User: The target is Bacillus subtilis uncharacterized protein YqfT: MILFQRIILQRLNQATADDLLKYSKQYGISLTRSQAVEVANLLYGKNVNIFNESERMRLLKQVETITSKETAQTVNELFKQFTS

The starting minibinder is: SRKERRKRILENARKARKIVEKYPDNEEIIDALVRFFIIALLARLQPSAEEQLKALDKAMKKFLKDAEKIAKRLQ

Here is the predicted structure of the unmutated complex.
């Protein structure tokens, strides 16, 4: 596992709903507290490895239950750019 | 078009990966990358595919710009 990958995974494992709300405001993304809690529950303490294809696809599918599938390919390819 | 926007996003991601690999333990770059990955996940919640891709495009451009600025200071 590449060094930056390990650090990223540690940070994602600690992501809270408040963190997500803060970042969404900084980037101008619409996000409700209910949504922030849902996404944070998929990350916090779950030890998700987004650089593992099986785990990444599962995470994207879980988020996708709220929205369309149309951009999942782009998001997946973005993560792959940072995978070994 | 959405196709062109996707192509631009991925092209910028390739550029950004090269910078990350050059400075793989730089805290500022890593902090920016964490924020970017979180925003990439949150973009999935936007109400349309167009808004999702616009959010990704904006976030990737910001990350690449930040990473390039940091890298310039480190060289």
């Amino acid at each position: 596992m590449i060094l930056f990958q390990r650090i990223i995974l540690q940070r994602l494992n600690q992501a809270t709903a408040d963190d997500l709300l803060k970042y969404s405001k900084q980037y101008g993304i619409s996000l409700t507290r209910s949504q922030a809690v849902e996404v944070a529950n998929l990350l916090y303490g779950k030890n998700v490895n987004i650089f593992n294809e099986s785990e990444r696809m599962r995470l994207l599918k879980q988020v996708e239950t709220i929205t369309s599938k149309e951009t999942a390919q782009t998001v997946n390819e973005l993560f792959k750019q940072f995978t070994s | 078009s959405r196709k062109e926007r996707r192509k631009r996003i991925l092209e910028n991601a390739r550029k950004a990966r090269k910078i990350v690999e050059k400075y793989p333990d730089n805290e500022e770059i890593i902090d920016a990358l964490v924020r970017f990955f979180i925003i990439a996940l949150l973009a999935r919640l936007q109400p349309s595919a167009e808004e999702q891709l616009k959010a990704l495009d904006k976030a990737m451009k910001k990350f690449l710009k930040d990473a390039e600025k940091i890298a310039k200071r480190l060289q």

All structures, and all gains, losses or ties in binding, are computed rather than measured.

Do the binder substitutions p.Arg35Met, p.Ile39Val and p.Gln52Leu weaken or strengthen its grip on the target?

Advisor: They weaken the predicted grip, so the parent sequence, meaning the best design so far, stays. Binder Val39 loses target Tyr23, and Leu52 cannot keep glutamine's hydrogen bond to target Thr71. These losses may outweigh the new packing of Met35 and Leu52.

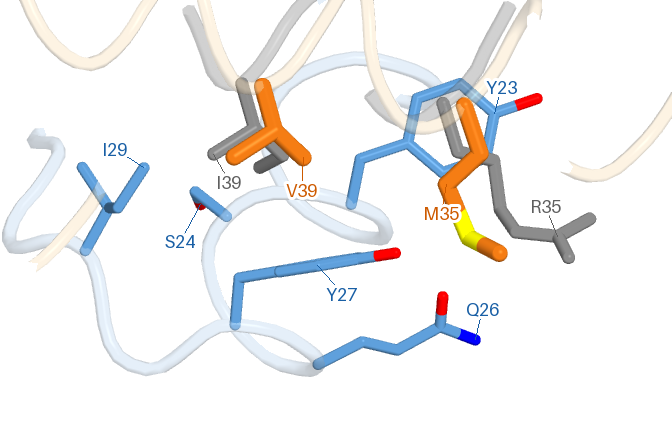
Substitutions p.Ile39Val and p.Arg35Met near target Tyr23, Tyr27 and Ile29, with old side chains gray, new ones orange and target residues blue. In every panel, a dashed line is a polar contact in that particular model; a bond that most other predictions lack is treated as absent in the text.

User: Characterise the effect of p.Arg17Leu, p.Ala55Leu and p.Lys62Trp on binding.

Advisor: Neutral: predicted binding is about the same, and none is kept. Binder Leu17 loses a hydrogen bond to the target's Gln81 backbone, and the pose shifts. The bulkier Leu55 and Trp62 meet the same target partners as before, Ile29 and Tyr27.

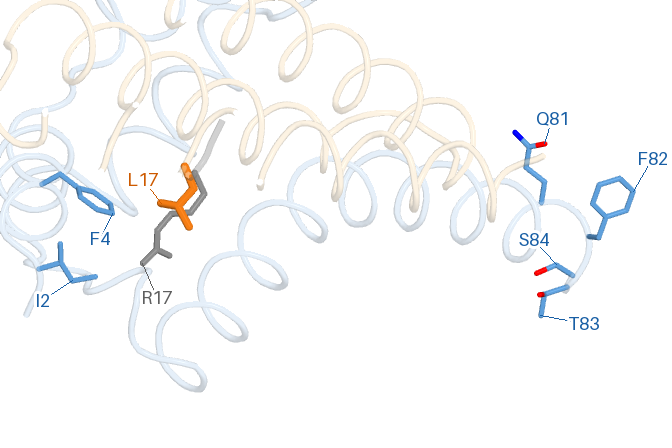
Substitution p.Arg17Leu near target Phe4, Gln81 and Phe82.

User: Is binding impaired by p.Glu27Asp and p.Arg35Trp?

Advisor: No, it is predicted to be preserved, and the parent sequence stays. The binder's shorter Asp27 gives up a salt bridge with target Arg11, suggesting that this bridge is dispensable. Trp35 rests against target Tyr23 as arginine does.

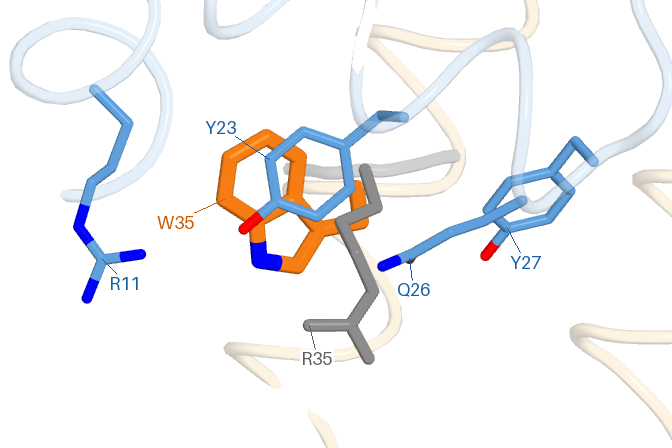
Substitution p.Arg35Trp near target Arg11, Tyr23 and Tyr27.

User: True or false: p.Gln52Thr with p.Ala55Phe makes a weaker binder.

Advisor: False; modelled binding barely shifts, and neither is kept. Binder Thr52 still touches target Thr71 but lacks the hydrogen bond, while Phe55, like alanine, lies against target Ile29.

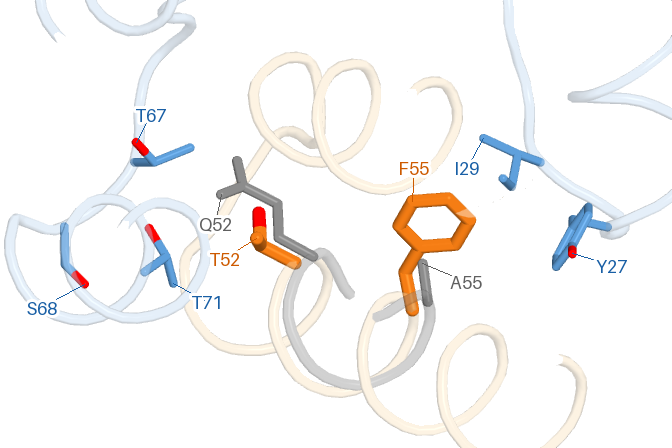
Substitutions p.Gln52Thr and p.Ala55Phe near target Ile29 and Thr71.

User: Is the p.Arg17Leu, p.Ile30Gly, p.Ala59Met variant a poorer binder than the parent sequence?

Advisor: No, it is predicted to be equivalent, and is set aside. Binder Gly30 surrenders nearly all of isoleucine's packing against target Phe4 and Ile7, Leu17 again loses its hydrogen bond, and Met59 stays on target Tyr27. The contacts do not explain this tolerance.

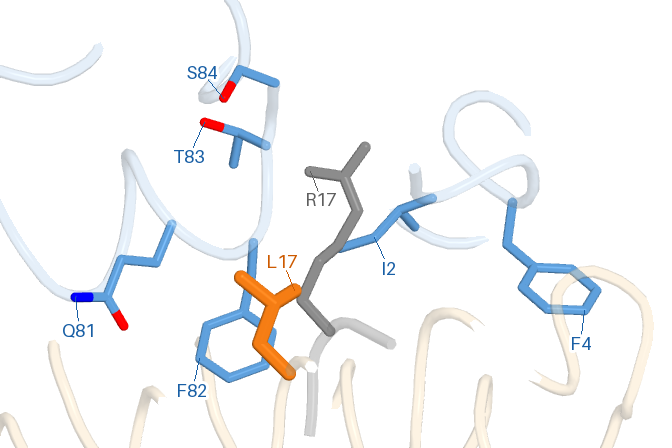
Substitution p.Arg17Leu near target Ile2, Gln81 and Phe82.

User: Is binding diminished in the p.Leu42Trp, p.Leu53Asn, p.Leu56Asn variant?

Advisor: Yes, predicted binding is diminished, so all three are dropped. Binder Trp42 leaves target Leu20 and Val39 for Ile29, Ser30 and a hydrogen bond to Gln35, perhaps because it is too large for leucine's place. The polar Asn53 and Asn56 give up packing against target Thr74 and Val75, so the blame may be shared.

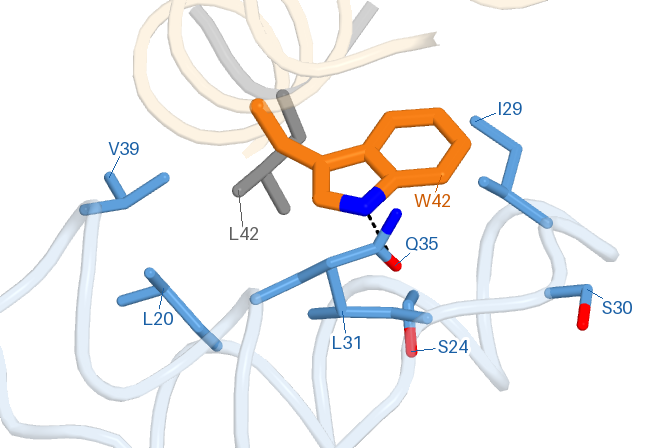
Substitution p.Leu42Trp near target Leu20, Leu31, Gln35 and Val39.

User: Do p.Arg5Ala and p.Leu42Met weaken or strengthen the grip?

Advisor: They probably weaken the predicted grip, and neither is kept. Binder position 5 has no steady target contact either way. Met42 keeps target Leu20 and Leu31 but trades Val39 for Tyr23 and Ser24, and the pose moves. Branched leucine may fit here better.

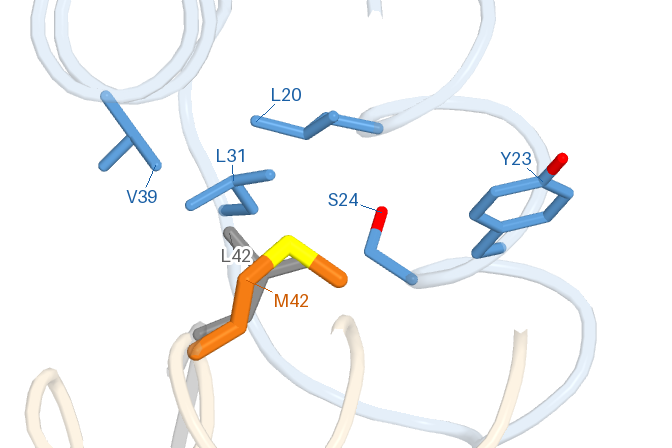
Substitution p.Leu42Met near target Leu20, Tyr23, Leu31 and Val39.

User: Characterise the effect of p.Arg17Lys and p.Leu45Lys.

Advisor: Very favourable: predicted binding improves greatly, and both enter the parent sequence. Binder Leu45 only packs against target Gln35 and Ile66, whereas Lys45 forms a salt bridge with target Glu38, hydrogen-bonds to Thr65 and the Val63 backbone, and lies along Leu31 and Val39. Lysine's hydrocarbon stem and charged tip seem to suit this mixed surface. Lys17 largely repeats arginine's contacts, making position 45 the likelier cause, though it is not tested alone.

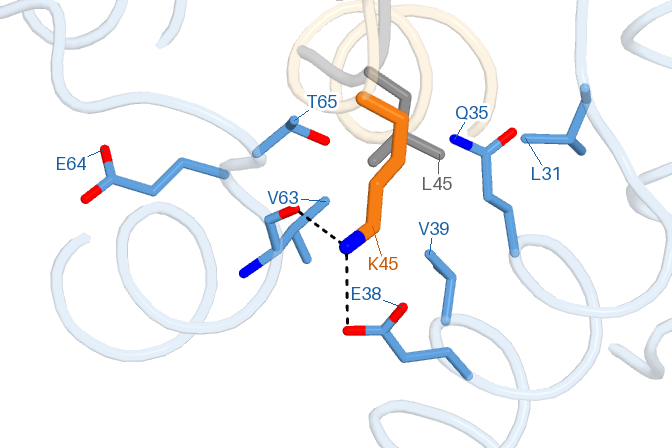
Substitution p.Leu45Lys near target Glu38, Val39, Val63 and Thr65.

User: Is binding impaired by p.Arg35Glu and p.Ala49Pro?

Advisor: No, computed binding is preserved, and the parent sequence stays. Binder Glu35 loses target Tyr27 but keeps Tyr23 despite the reversed charge. Pro49 settles more closely against target Ile66 and Ser68, with no net benefit.

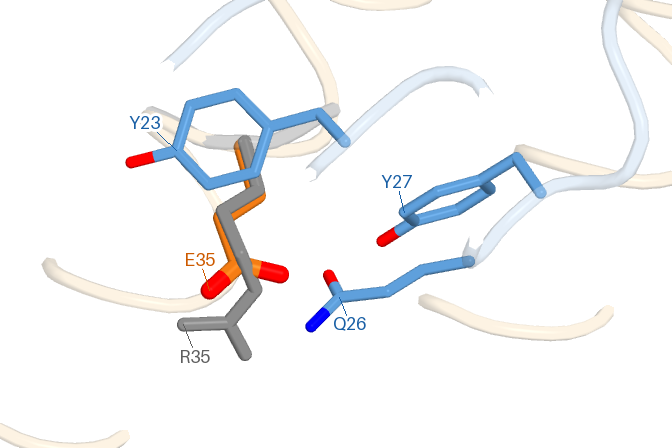
Substitution p.Arg35Glu near target Tyr23, Gln26 and Tyr27.

User: True or false: p.Val20Ile with p.Ala49Gly weakens binding.

Advisor: False; predicted binding hardly moves, and neither is kept. Binder Ile20 retains target Phe82 and swaps Phe4 for Met1. The Gly49 backbone gains a hydrogen bond to target Thr71, perhaps offset by packing lost elsewhere.

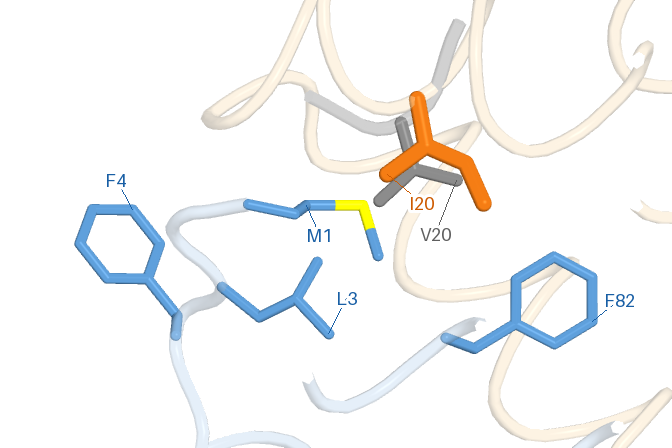
Substitution p.Val20Ile near target Met1, Phe4 and Phe82.

User: Is the p.Arg44Met, p.Lys58Arg variant a poorer binder than the parent sequence?

Advisor: No, it is predicted to be slightly better, and both are carried forward. Binder Met44 gives up arginine's polar contacts, including a salt bridge with target Glu64, but adds packing against Leu60 and Val75. A flexible nonpolar chain may better suit this largely hydrophobic patch. Binder position 58 only grazes the target either way.

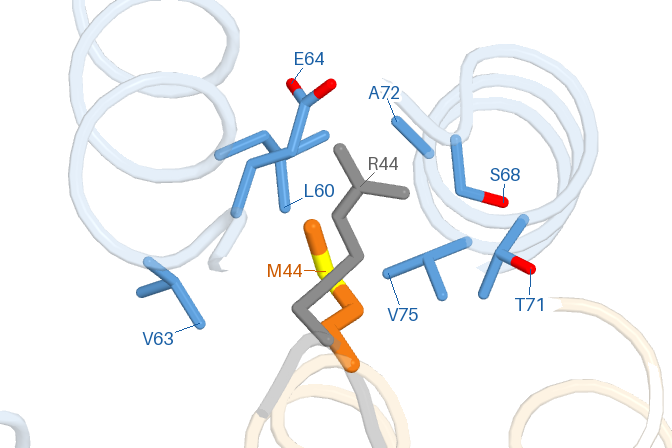
Substitution p.Arg44Met near target Leu60, Glu64 and Val75.

User: Is binding diminished in the p.Gln46Leu, p.Lys62Phe variant?

Advisor: No, modelled binding is essentially unchanged, and neither is kept. In the binder's loop, Leu46 exchanges a hydrogen bond to the target's Ser30 backbone for contact with Ile29, apparently an even trade. Phe62, like lysine, leans on target Tyr27.

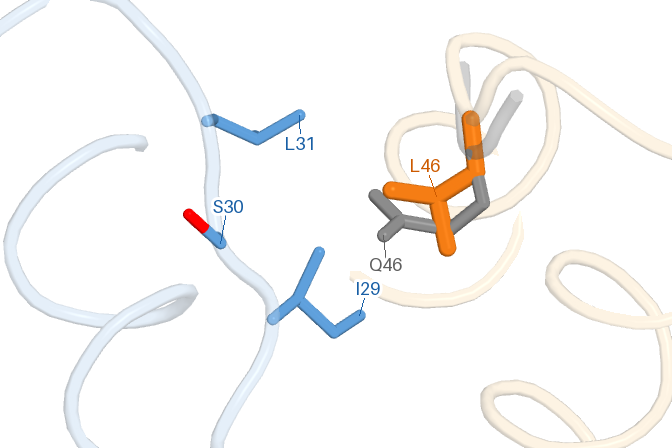
Substitution p.Gln46Leu near target Ile29, Ser30 and Leu31.

User: Do p.Arg14Gln, p.Leu33Trp and p.Ile38Leu weaken or strengthen the grip?

Advisor: They weaken the predicted grip and are dropped. Binder Gln14 adds contact with target Gln81, and Leu38 keeps isoleucine's partners. Trp33 newly reaches target Ile50, Phe51 and Phe79, but binder Phe37, one helical turn away, loses target Ile8 and Phe51. The large indole may be crowding out a well-seated neighbour.

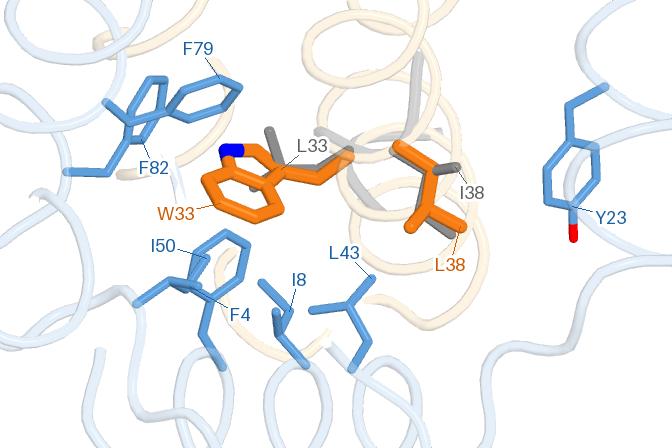
Substitutions p.Leu33Trp and p.Ile38Leu near target Ile8, Tyr23, Ile50 and Phe79.

User: Characterise the effect of p.Lys17Arg and p.Lys45Leu.

Advisor: Unfavourable: predicted binding suffers, so both lysines stay. Binder Leu45 loses the salt bridge to target Glu38 and the hydrogen bonds to Val63 and Thr65, while Arg17 still bonds to the target's Gln81 backbone. This reversal again suggests that Lys45 matters more.

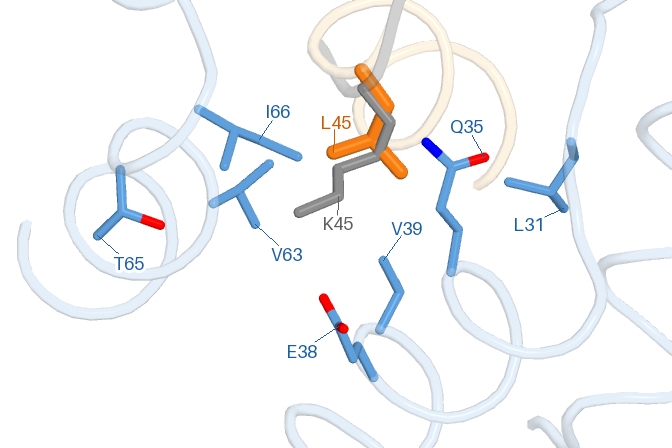
Substitution p.Lys45Leu near target Gln35, Glu38 and Ile66.

User: Is binding impaired by p.Arg14Lys, p.Ala40Leu and p.Ala49Gly?

Advisor: Not at all; predicted binding is enhanced, and all three join the parent sequence. Binder Ala40 scarcely reaches target Val75, whereas Leu40 sits against Leu78 and Phe79, plausibly filling a hydrophobic gap. Lys14 and Gly49 only brush the target, so Leu40 is the likeliest contributor, although this trial does not isolate it.

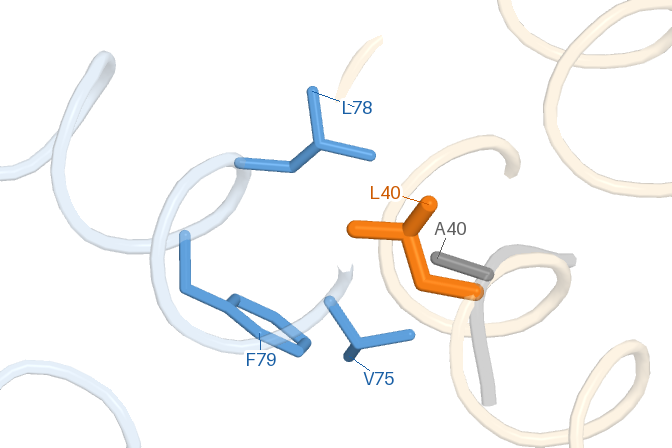
Substitution p.Ala40Leu near target Val75, Leu78 and Phe79.

User: True or false: p.Ala13Leu, p.Leu40Ile and p.Leu42Asn together make a weaker binder.

Advisor: True, it is predicted to be weaker, and none is kept. Binder Leu13 and Ile40 both gain target contacts. Asn42 hydrogen-bonds to target Ser24 but loses Leu20 and Val39, and placing a polar amide among these hydrophobic residues is the likely cost.

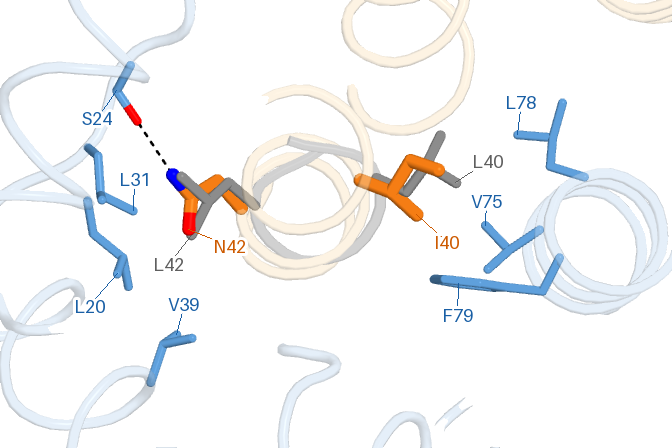
Substitutions p.Leu42Asn and p.Leu40Ile near target Leu20, Ser24, Val39 and Leu78.

User: Is the p.Gln46Glu, p.Arg73Lys variant a poorer binder than the parent sequence?

Advisor: No, it is computed to be equivalent, and is set aside. Binder Glu46 keeps glutamine's hydrogen bond to the target's Ser30 backbone, and binder position 73 makes no lasting contact in either form.

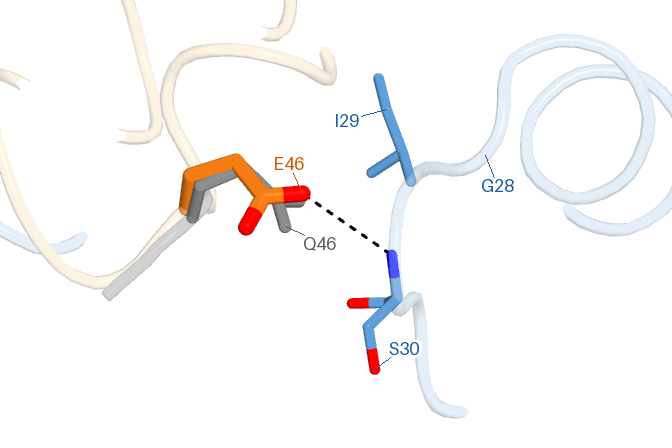
Substitution p.Gln46Glu near target Gly28, Ile29 and Ser30.

User: Is binding diminished in the p.Lys17Thr, p.Asp66Tyr variant?

Advisor: No, predicted binding is about level, and the parent sequence stays. Binder Thr17 keeps target Gln81 and adds Met1 and Phe82, while Tyr66 loses only a glancing contact with target Tyr27.

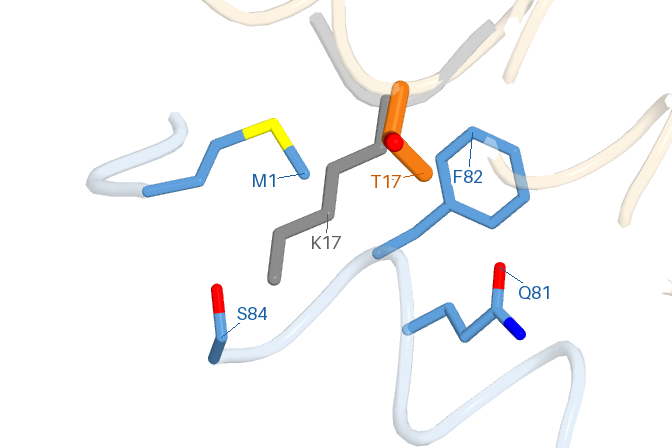
Substitution p.Lys17Thr near target Met1, Gln81 and Phe82.

User: Which design is best overall?

Advisor: The one carrying p.Arg14Lys, p.Arg17Lys, p.Ala40Leu, p.Arg44Met, p.Leu45Lys, p.Ala49Gly and p.Lys58Arg. It is predicted to bind far better than the start, with a confidently modelled interface.

Its sequence is: SRKERRKRILENAKKAKKIVEKYPDNEEIIDALVRFFIILLLAMKQPSGEEQLKALDRAMKKFLKDAEKIAKRLQ

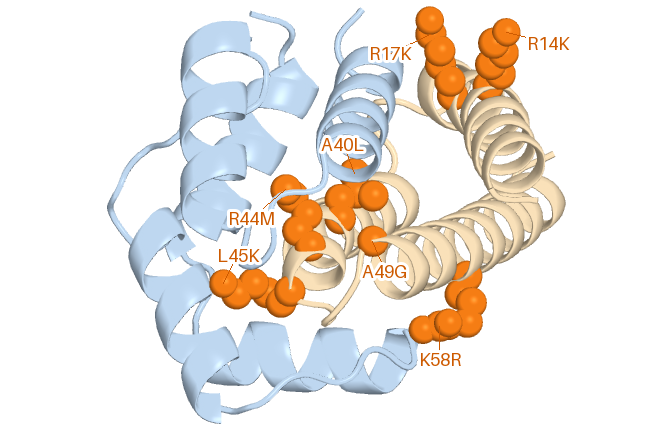
The final complex, with the target pale blue, the binder pale orange and side chains that differ from the start as orange spheres.

User: What does this target want from a binder?

Advisor: The predictions favour a hydrophobic face on the binder's second helix: Leu33, Val34, Phe37, Ile38, Ile39, Leu41 and Leu42. They appear to reward extending it with medium-sized nonpolar chains, Leu40 against target Leu78 and Phe79 and, more modestly, Met44 against target Leu60 and Val75. The largest gain accompanies Lys45, a long, positively charged chain that reaches target Glu38 and the Val63 backbone.

Because substitutions come in groups, individual roles are inferred. Still, the predictions favour keeping binder Leu42, since every replacement tried loses target Val39 in a variant that is worse or probably worse. They also caution against tryptophan at binder position 33, asparagines at 53 and 56, and possibly a smaller residue at 39. Binder positions 17, 46, 55 and 62 tolerate varied side chains, but making them greasier or bulkier brings no predicted gain.